Mutations in a nanobody designed against a helix-turn-helix DNA-binding domain protein

The surface covered by the nanobody spanned helices, strands and loops of the target, a helix-turn-helix DNA-binding domain protein, and mixed hydrophobic, polar and charged side chains. All structures and binding effects were computed rather than measured, and the predictions may be mistaken.

Target sequence: MTPRAGDLVKVRDPFDRRRRIVARVDRVVRSQTAANVRDVLVLEGIDGTFGMRDVVEILGEPTHEETPAAFEALRVLWTASARQVAEHLNISISAARRQLKTLEGRGVVTSRRVTGYSDWGRMTTITEYMLTPAYAKAEVLETIPQMIDELGPYEARRAAMQYGITHEEYLTAKESKRWEDR

Starting nanobody: EVQLVESGGGLVQPGGSLRLSCAASGRISFFRSTGWYRQAPGKGRELVAGISSDGSDTGYADSVKGRFTISRDNAKNTLYLQMNSLRPEDTAVYYCAFSIRSVFSVNEEDYNYWGQGTLVTVSS

Computed backbone of the complex, before any changes:
Amino acid sequence: MTPRAGDLVKVRDPFDRRRRIVARVDRVVRSQTAANVRDVLVLEGIDGTFGMRDVVEILGEPTHEETPAAFEALRVLWTASARQVAEHLNISISAARRQLKTLEGRGVVTSRRVTGYSDWGRMTTITEYMLTPAYAKAEVLETIPQMIDELGPYEARRAAMQYGITHEEYLTAKESKRWEDR
Amino acid sequence: EVQLVESGGGLVQPGGSLRLSCAASGRISFFRSTGWYRQAPGKGRELVAGISSDGSDTGYADSVKGRFTISRDNAKNTLYLQMNSLRPEDTAVYYCAFSIRSVFSVNEEDYNYWGQGTLVTVSS
């Protein structure tokens, strides 16, 4: 398991071994002491360094060959039920659910339960899937100026928070003027 | 800033029909689902019908299923609610609501943008 700069990793919290931290690798550096030379990780937004033994999993960006099609469906849909993914991909609901569960197990997808309507028109609890914020955040951050223009500043901030964007990140993106403007 | 404008409300006798419209001023590129809510006097808002942005997924509250039909015209960025066989208990202010989420829900906190409402009164 050899993480690289830009990888999304799950690491053990050095202050609570039962906790896990998910963060993007900023860089891999060679750490030298009198007794030891080893590679350590510097993680974006996390103080300190992490040893390679602290890495539980490399979450990484999936390749097309390794990515269930549900990942690309969620990039387009932003959020979706298994039914919506199945319809987008023209596959069975059970096949879509299996792909979504695979992605969720990898930490690429997260989900929540919502009360909504089933495909049979009955009110029921539905699982809503979305890309984990680390995978979705870059796209949403780039759109914040357009969100403000279309929704107004209060609703744009509220919408951005639904994708895990912090207040600090929102303020930075608000001032950037860079969004998918052609 | 985008404005949502509902229209089509009014006074109608039981058994009658109305068609509500909700037009966005401009295009809202971020909404993935839309729906109609209603609020009777002294009550909370309740979801009446929802539709996904591509129109492929719709849902209705049991109280209106078979009587109301939700639809949308993406070229006009307009949401419609056809209400047939109206009953006095359908009397309410009707609101359109837009969400950046593809799954429409009964939780009004999941909706990012709301119209001002149009009154429907069903009375003999």

Residues were numbered sequentially along each chain, not by an antibody scheme. Each design was made by mutating the best nanobody so far, the incumbent.

Design 1. Ser52Asn in CDR2, with Arg101His and Tyr113Gln in CDR3, was in a word better, as predicted against the start. Arg101 had formed a salt bridge with target Glu128 but lay near target Arg112. His101 hydrogen-bonded to target Glu128 and Gln162, possibly relieving that repulsion. Position 52 made no lasting contact, and Gln113 only grazed target Leu151, against which the tyrosine had rested. No mutation could be credited individually, and all three were carried forward.

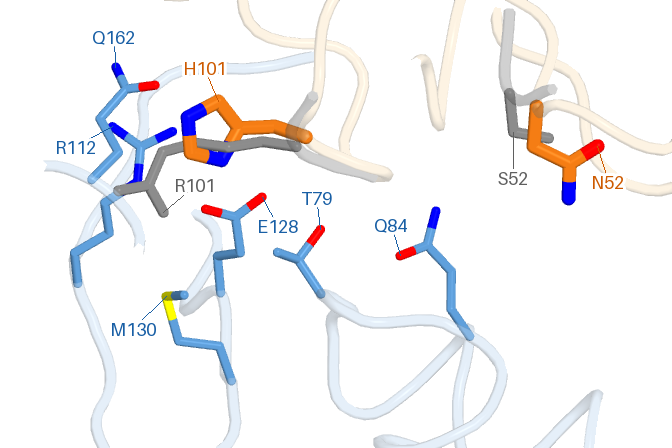
Arg101His and Ser52Asn with target Arg112, Glu128 and Gln162, showing old side chains in gray, new ones in orange and target residues in blue. Here and below, any dashes link polar atoms that lie close in one sampled model; the text goes by what most predictions agree on, which may be fewer bonds.

Design 2. The Gly59Lys variant, built from the incumbent, was predicted to be much the weaker binder. The CDR2 glycine had only brushed target Ser118. The variant could not be placed reliably on the target, so the cause remained unclear.

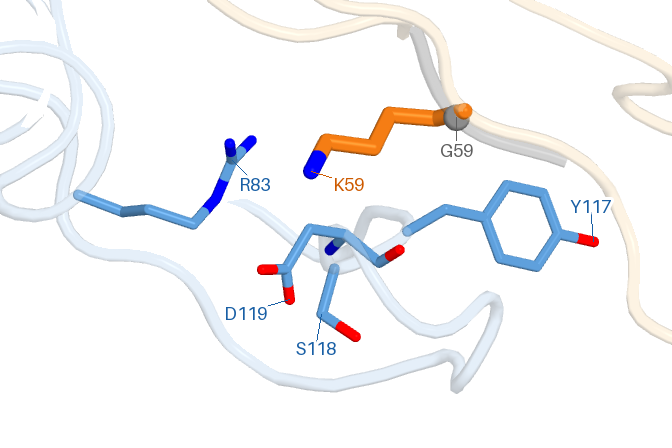
Gly59Lys overlaid on the earlier pose, with target Arg83, Tyr117, Ser118 and Asp119.

Design 3. Phe30Lys in CDR1 greatly weakened predicted affinity. The phenylalanine had nestled among target Trp78, Thr143, Gln146, Met147 and Glu150, and no dependable binding mode emerged without it. A charged amine was probably a poor substitute for a ring lying against tryptophan and methionine.

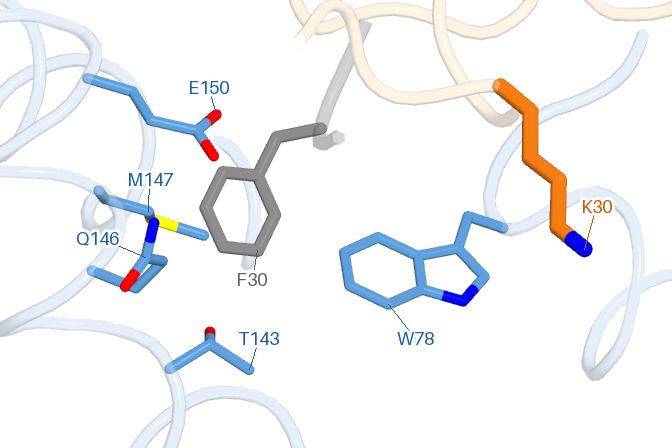
Phe30Lys overlaid on the earlier pose, with target Trp78, Gln146, Met147 and Glu150.

Design 4. Against the incumbent, Ile100Trp in CDR3 was computed to bind far more weakly. Tryptophan kept the isoleucine's contacts with target Ala159, Gln162 and Tyr163, hydrogen-bonded to that glutamine and reached target Trp78 and Thr79. However, binder Phe104 lost its backbone pairing with target Tyr117, suggesting that the bulky ring displaced the loop.

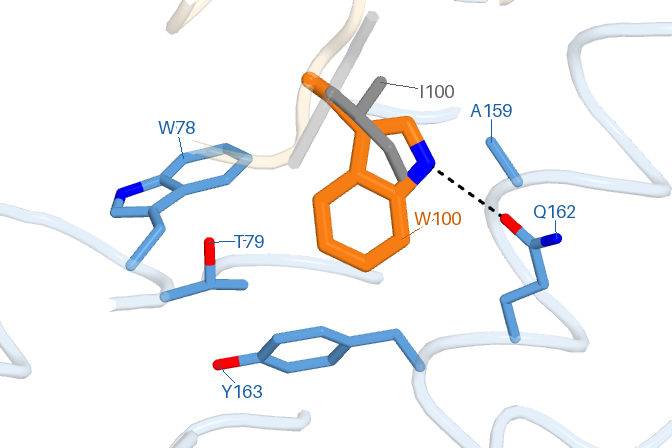
Ile100Trp with target Trp78, Thr79, Ala159, Gln162 and Tyr163.

Design 5. For Asp110Phe in CDR3, the prediction in a word was worse. The aspartate's salt bridge with target Arg112 gave way to packing against that arginine and target Val114. Binder Arg27 and Phe30 gained contacts with target Glu150, while binder Ile100 shifted from target Gln162 and Tyr163 to Leu151. These changes apparently did not make up for the lost charge pairing.

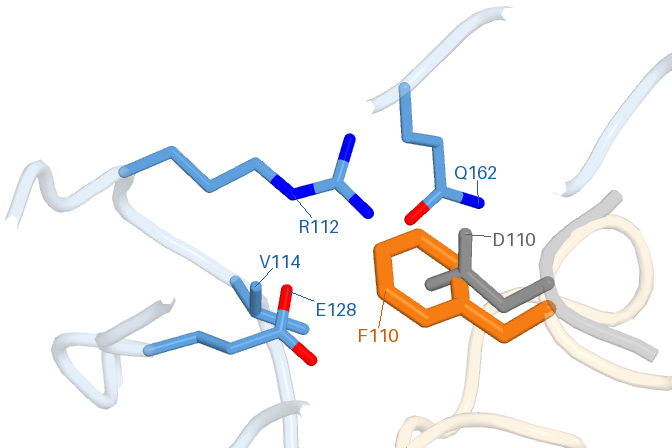
Asp110Phe with target Arg112, Val114 and Glu128.

Design 6. Built from the incumbent, the Val103Lys variant was modelled as by far the weaker binder. The CDR3 valine had sat against target Val114, Ile126 and Glu128. Lysine retained the hydrophobic contacts but bonded to the glutamate only through its backbone, forming no salt bridge. Its charge may therefore have gone uncompensated in a partly nonpolar site.

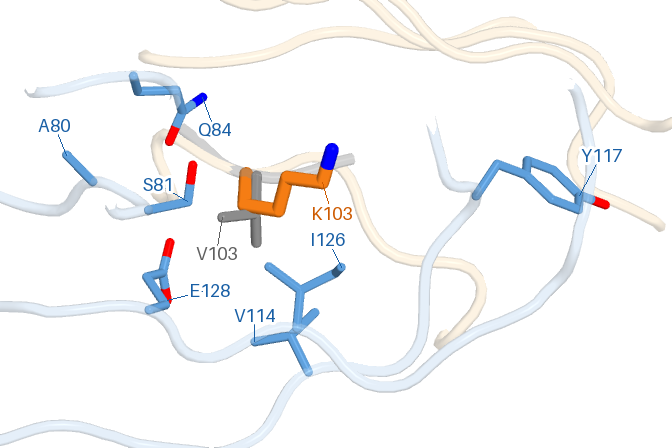
Val103Lys with target Val114, Ile126 and Glu128.

Design 7. Asp110Arg improved predicted affinity. Arginine gave up the aspartate's salt bridge with target Arg112 and remained near that like charge, but lay against target Val114 and paired with target Glu128. Changes elsewhere largely matched those seen with phenylalanine, so the new salt bridge was the likeliest source of the gain. This design became the incumbent.

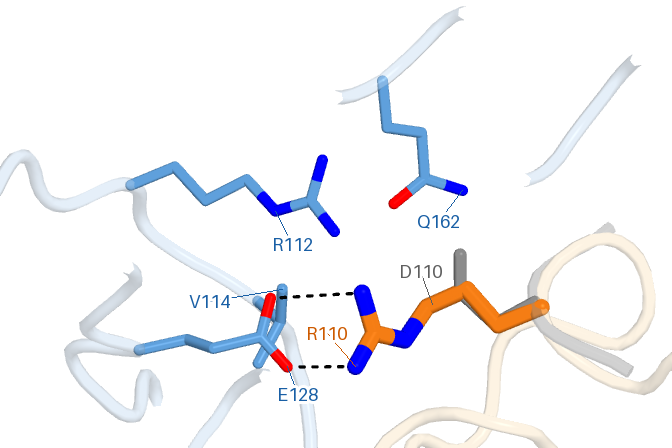
Asp110Arg with target Arg112, Val114 and Glu128.

Design 8. Relative to the incumbent, Ser102Tyr, Val103Ser and Ser105Ala together in CDR3 gave far weaker predicted binding. Tyr102 leaned on target Leu77 and Gln84 but lacked the serine's hydrogen bonds to them. Ser103 hydrogen-bonded to target Glu128 but gave up the valine's packing on target Val114 and Ile126. Ala105 lost the serine's bond to the backbone of target Thr115. Any of these losses could have contributed.

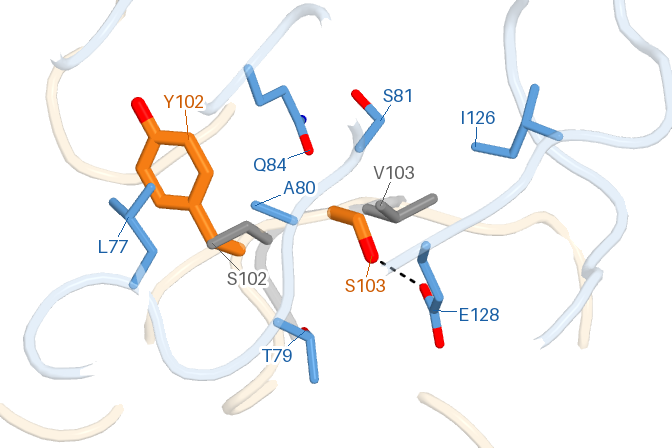
Ser102Tyr and Val103Ser with target Leu77, Thr79, Gln84, Ile126 and Glu128.

Design 9. Ser29His in CDR1, with Ser102Val and Tyr111Arg in CDR3, could be summed up as much worse in the prediction. Ser29 had hydrogen-bonded to target Gln146 and Glu150, and Ser102 to target Leu77, Thr79 and Gln84, whereas Tyr111 had merely skimmed target Arg158. No trustworthy complex was obtained, and the mutations' effects could not be separated.

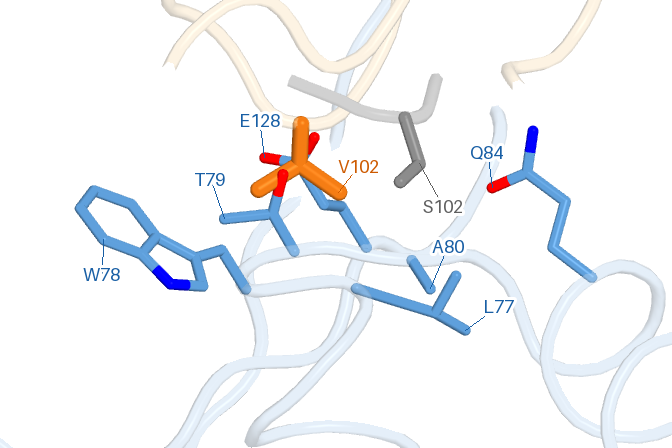
Ser102Val overlaid on the earlier pose, with target Leu77, Thr79 and Gln84.

Design 10. The Ser102Gly variant of the incumbent was predicted to be the stronger binder. Glycine lost the serine's side-chain hydrogen bonds but preserved the backbone bonds to target Thr79 and Gln84. Binder His101 gained a hydrogen bond to target Arg112, and the backbone of binder Val103 gained one to target Glu128. Removing the side chain may have let the loop settle more favorably. This design became the incumbent.

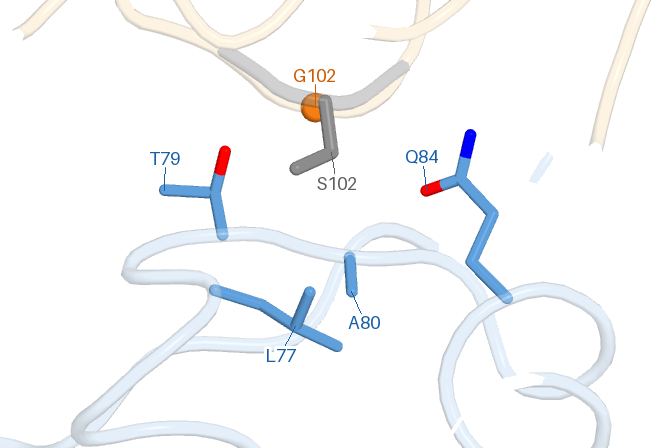
Ser102Gly with target Leu77, Thr79, Ala80 and Gln84.

Design 11. Phe30Met in CDR1, with Val106Thr and Asn112Arg in CDR3, sharply reduced predicted affinity. Met30 kept most of the ring's contacts but missed target Thr143. Thr106 retained backbone pairing with target Thr115, although its packing shifted. The binder's new Arg112 replaced a hydrogen bond to target Glu155 with a salt bridge, but also approached the like charge of target Arg158. No single cause was isolated.

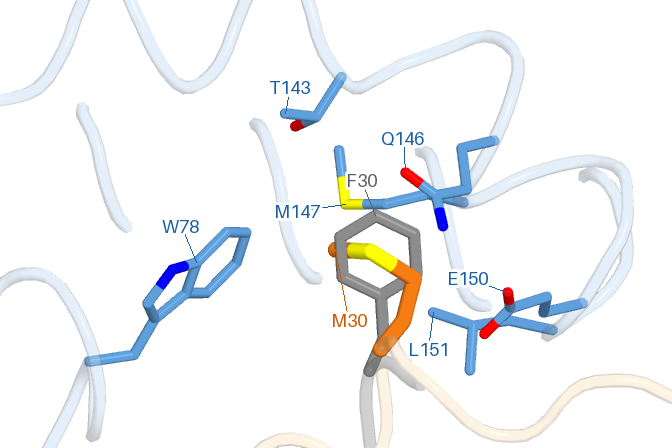
Phe30Met with target Trp78, Thr143, Gln146 and Met147.

Design 12. Gly59Lys, compared this time with design 10, was computed to bind more weakly. Where glycine had made no lasting contact, lysine lay along target Tyr117 and Ser118 and formed a salt bridge with target Asp119. It also approached target Arg83. Repulsion or crowding may have outweighed the new pairing, which would fit the earlier result too.

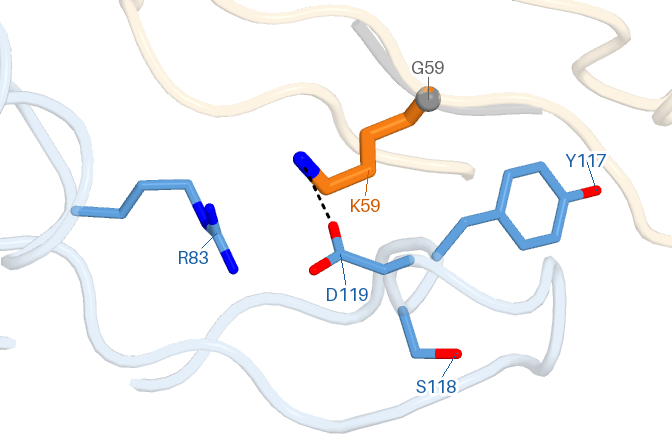
Gly59Lys with target Arg83, Tyr117, Ser118 and Asp119.

Design 13. In brief, Val106Ala in CDR3 was predicted to be far worse. Alanine kept the backbone pairing and packing with target Thr115 but no longer reached target Tyr117. The valine's nonpolar contact with that ring therefore appeared important.

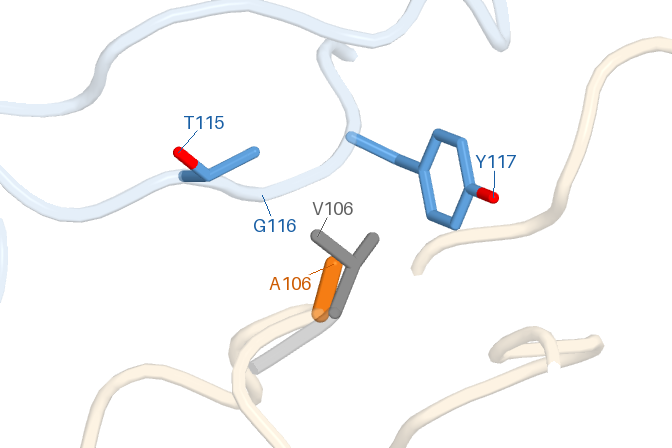
Val106Ala with target Thr115, Gly116 and Tyr117.

Design 14. The Ile28Ala variant, derived from the incumbent, was predicted to be neither appreciably stronger nor weaker. Both side chains at this CDR1 position only grazed target Glu150, so shortening it probably removed little from the interface. The incumbent was retained.

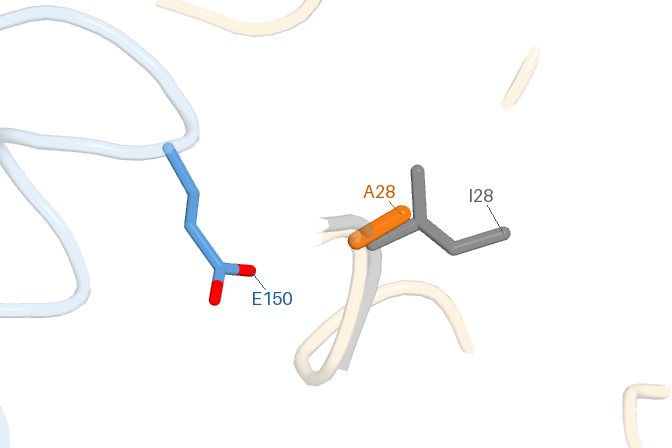
Ile28Ala with target Glu150.

Design 15. Ile100Glu severely weakened predicted affinity. Isoleucine had rested on target Leu151 and Ala159, whereas the glutamate variant yielded no reliable pose. A carboxylate would probably be costly to strip of water against these nonpolar residues. Together with the tryptophan result, this suggested a need for a moderately sized hydrophobic side chain.

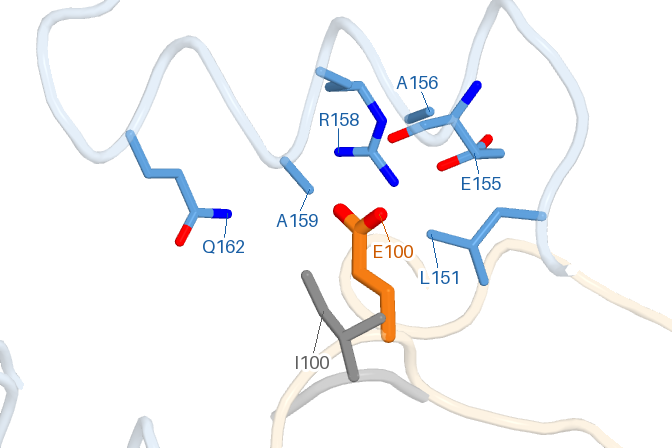
Ile100Glu overlaid on the earlier pose, with target Leu151, Glu155 and Ala159.

Design 16. Against the incumbent, Val103Asn was modelled as far weaker. Asparagine hydrogen-bonded to target Glu128 and the backbone of target Thr79, but abandoned the valine's contacts with target Ser81, Val114 and Ile126. As with lysine, a polar group seemed unable to replace compact hydrophobic packing.

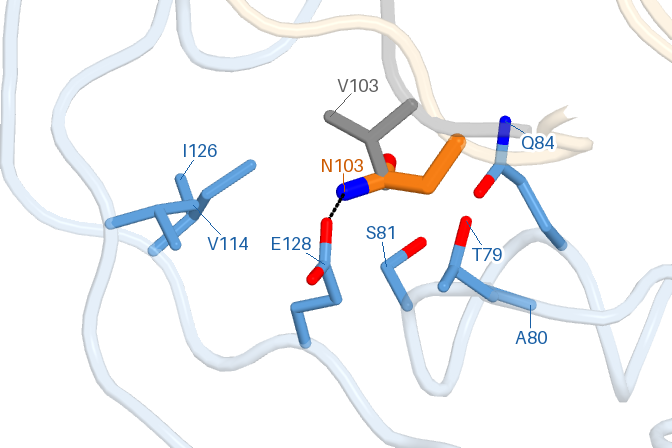
Val103Asn with target Thr79, Val114, Ile126 and Glu128.

Design 17. The one-word prediction for Tyr111His was worse. Both rings made only marginal contact with target Arg158, so direct contacts did not explain the result. Binder Leu47 lost a hydrogen bond to target Tyr117, and binder Val106 lost its packing there, hinting at an indirect effect on the loop or pose.

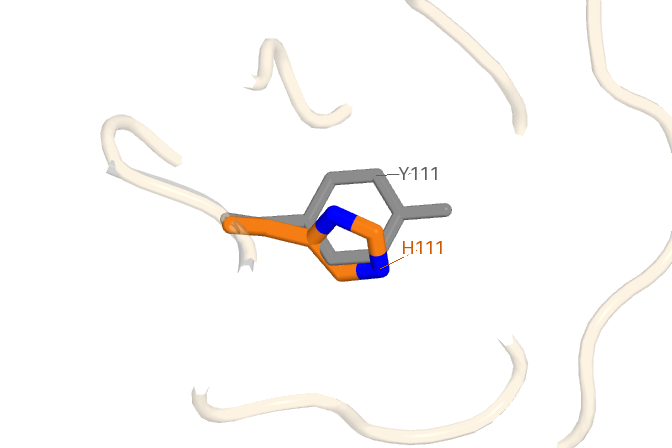
Tyr111His, with no target residue near enough to be drawn.

Design 10 was the best overall. It carried Ser52Asn, Arg101His, Ser102Gly, Asp110Arg and Tyr113Gln, and was predicted to bind far better than the start, with a confidently modelled interface.

Final nanobody: EVQLVESGGGLVQPGGSLRLSCAASGRISFFRSTGWYRQAPGKGRELVAGINSDGSDTGYADSVKGRFTISRDNAKNTLYLQMNSLRPEDTAVYYCAFSIHGVFSVNEERYNQWGQGTLVTVSS

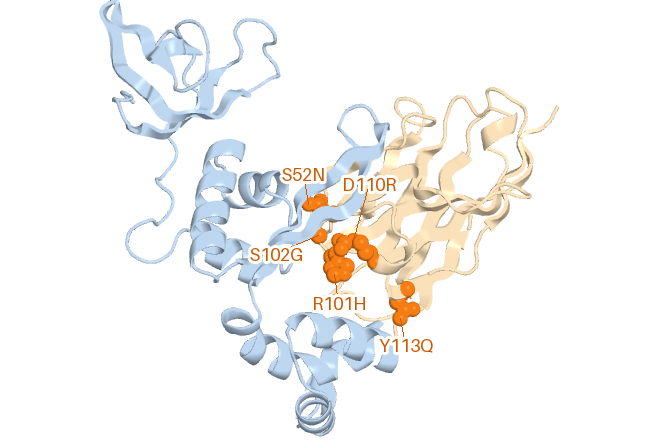
The final complex, with the target in pale blue, the binder in pale orange and side chains differing from the start as orange spheres.

For this target, the predictions favored well-fitted hydrophobic side chains at four binder positions: Phe30 against target Trp78 and Met147, Ile100 against target Leu151 and Ala159, Val103 against target Val114 and Ile126, and Val106 against target Tyr117. They also favored glycine at binder position 102, whose backbone bonded to target Thr79 and Gln84, and arginine at binder position 110, paired with target Glu128. Histidine at binder position 101 appeared suitable, although it was never tested alone. Changes to avoid in the binder were charge at 30, 100 or 103, an amide at 103, excess bulk at 100, shortening at 106, lysine at 59, phenylalanine at 110 and histidine at 111. New hydrogen bonds or salt bridges did not ensure better predicted binding, particularly when they came at the expense of hydrophobic packing.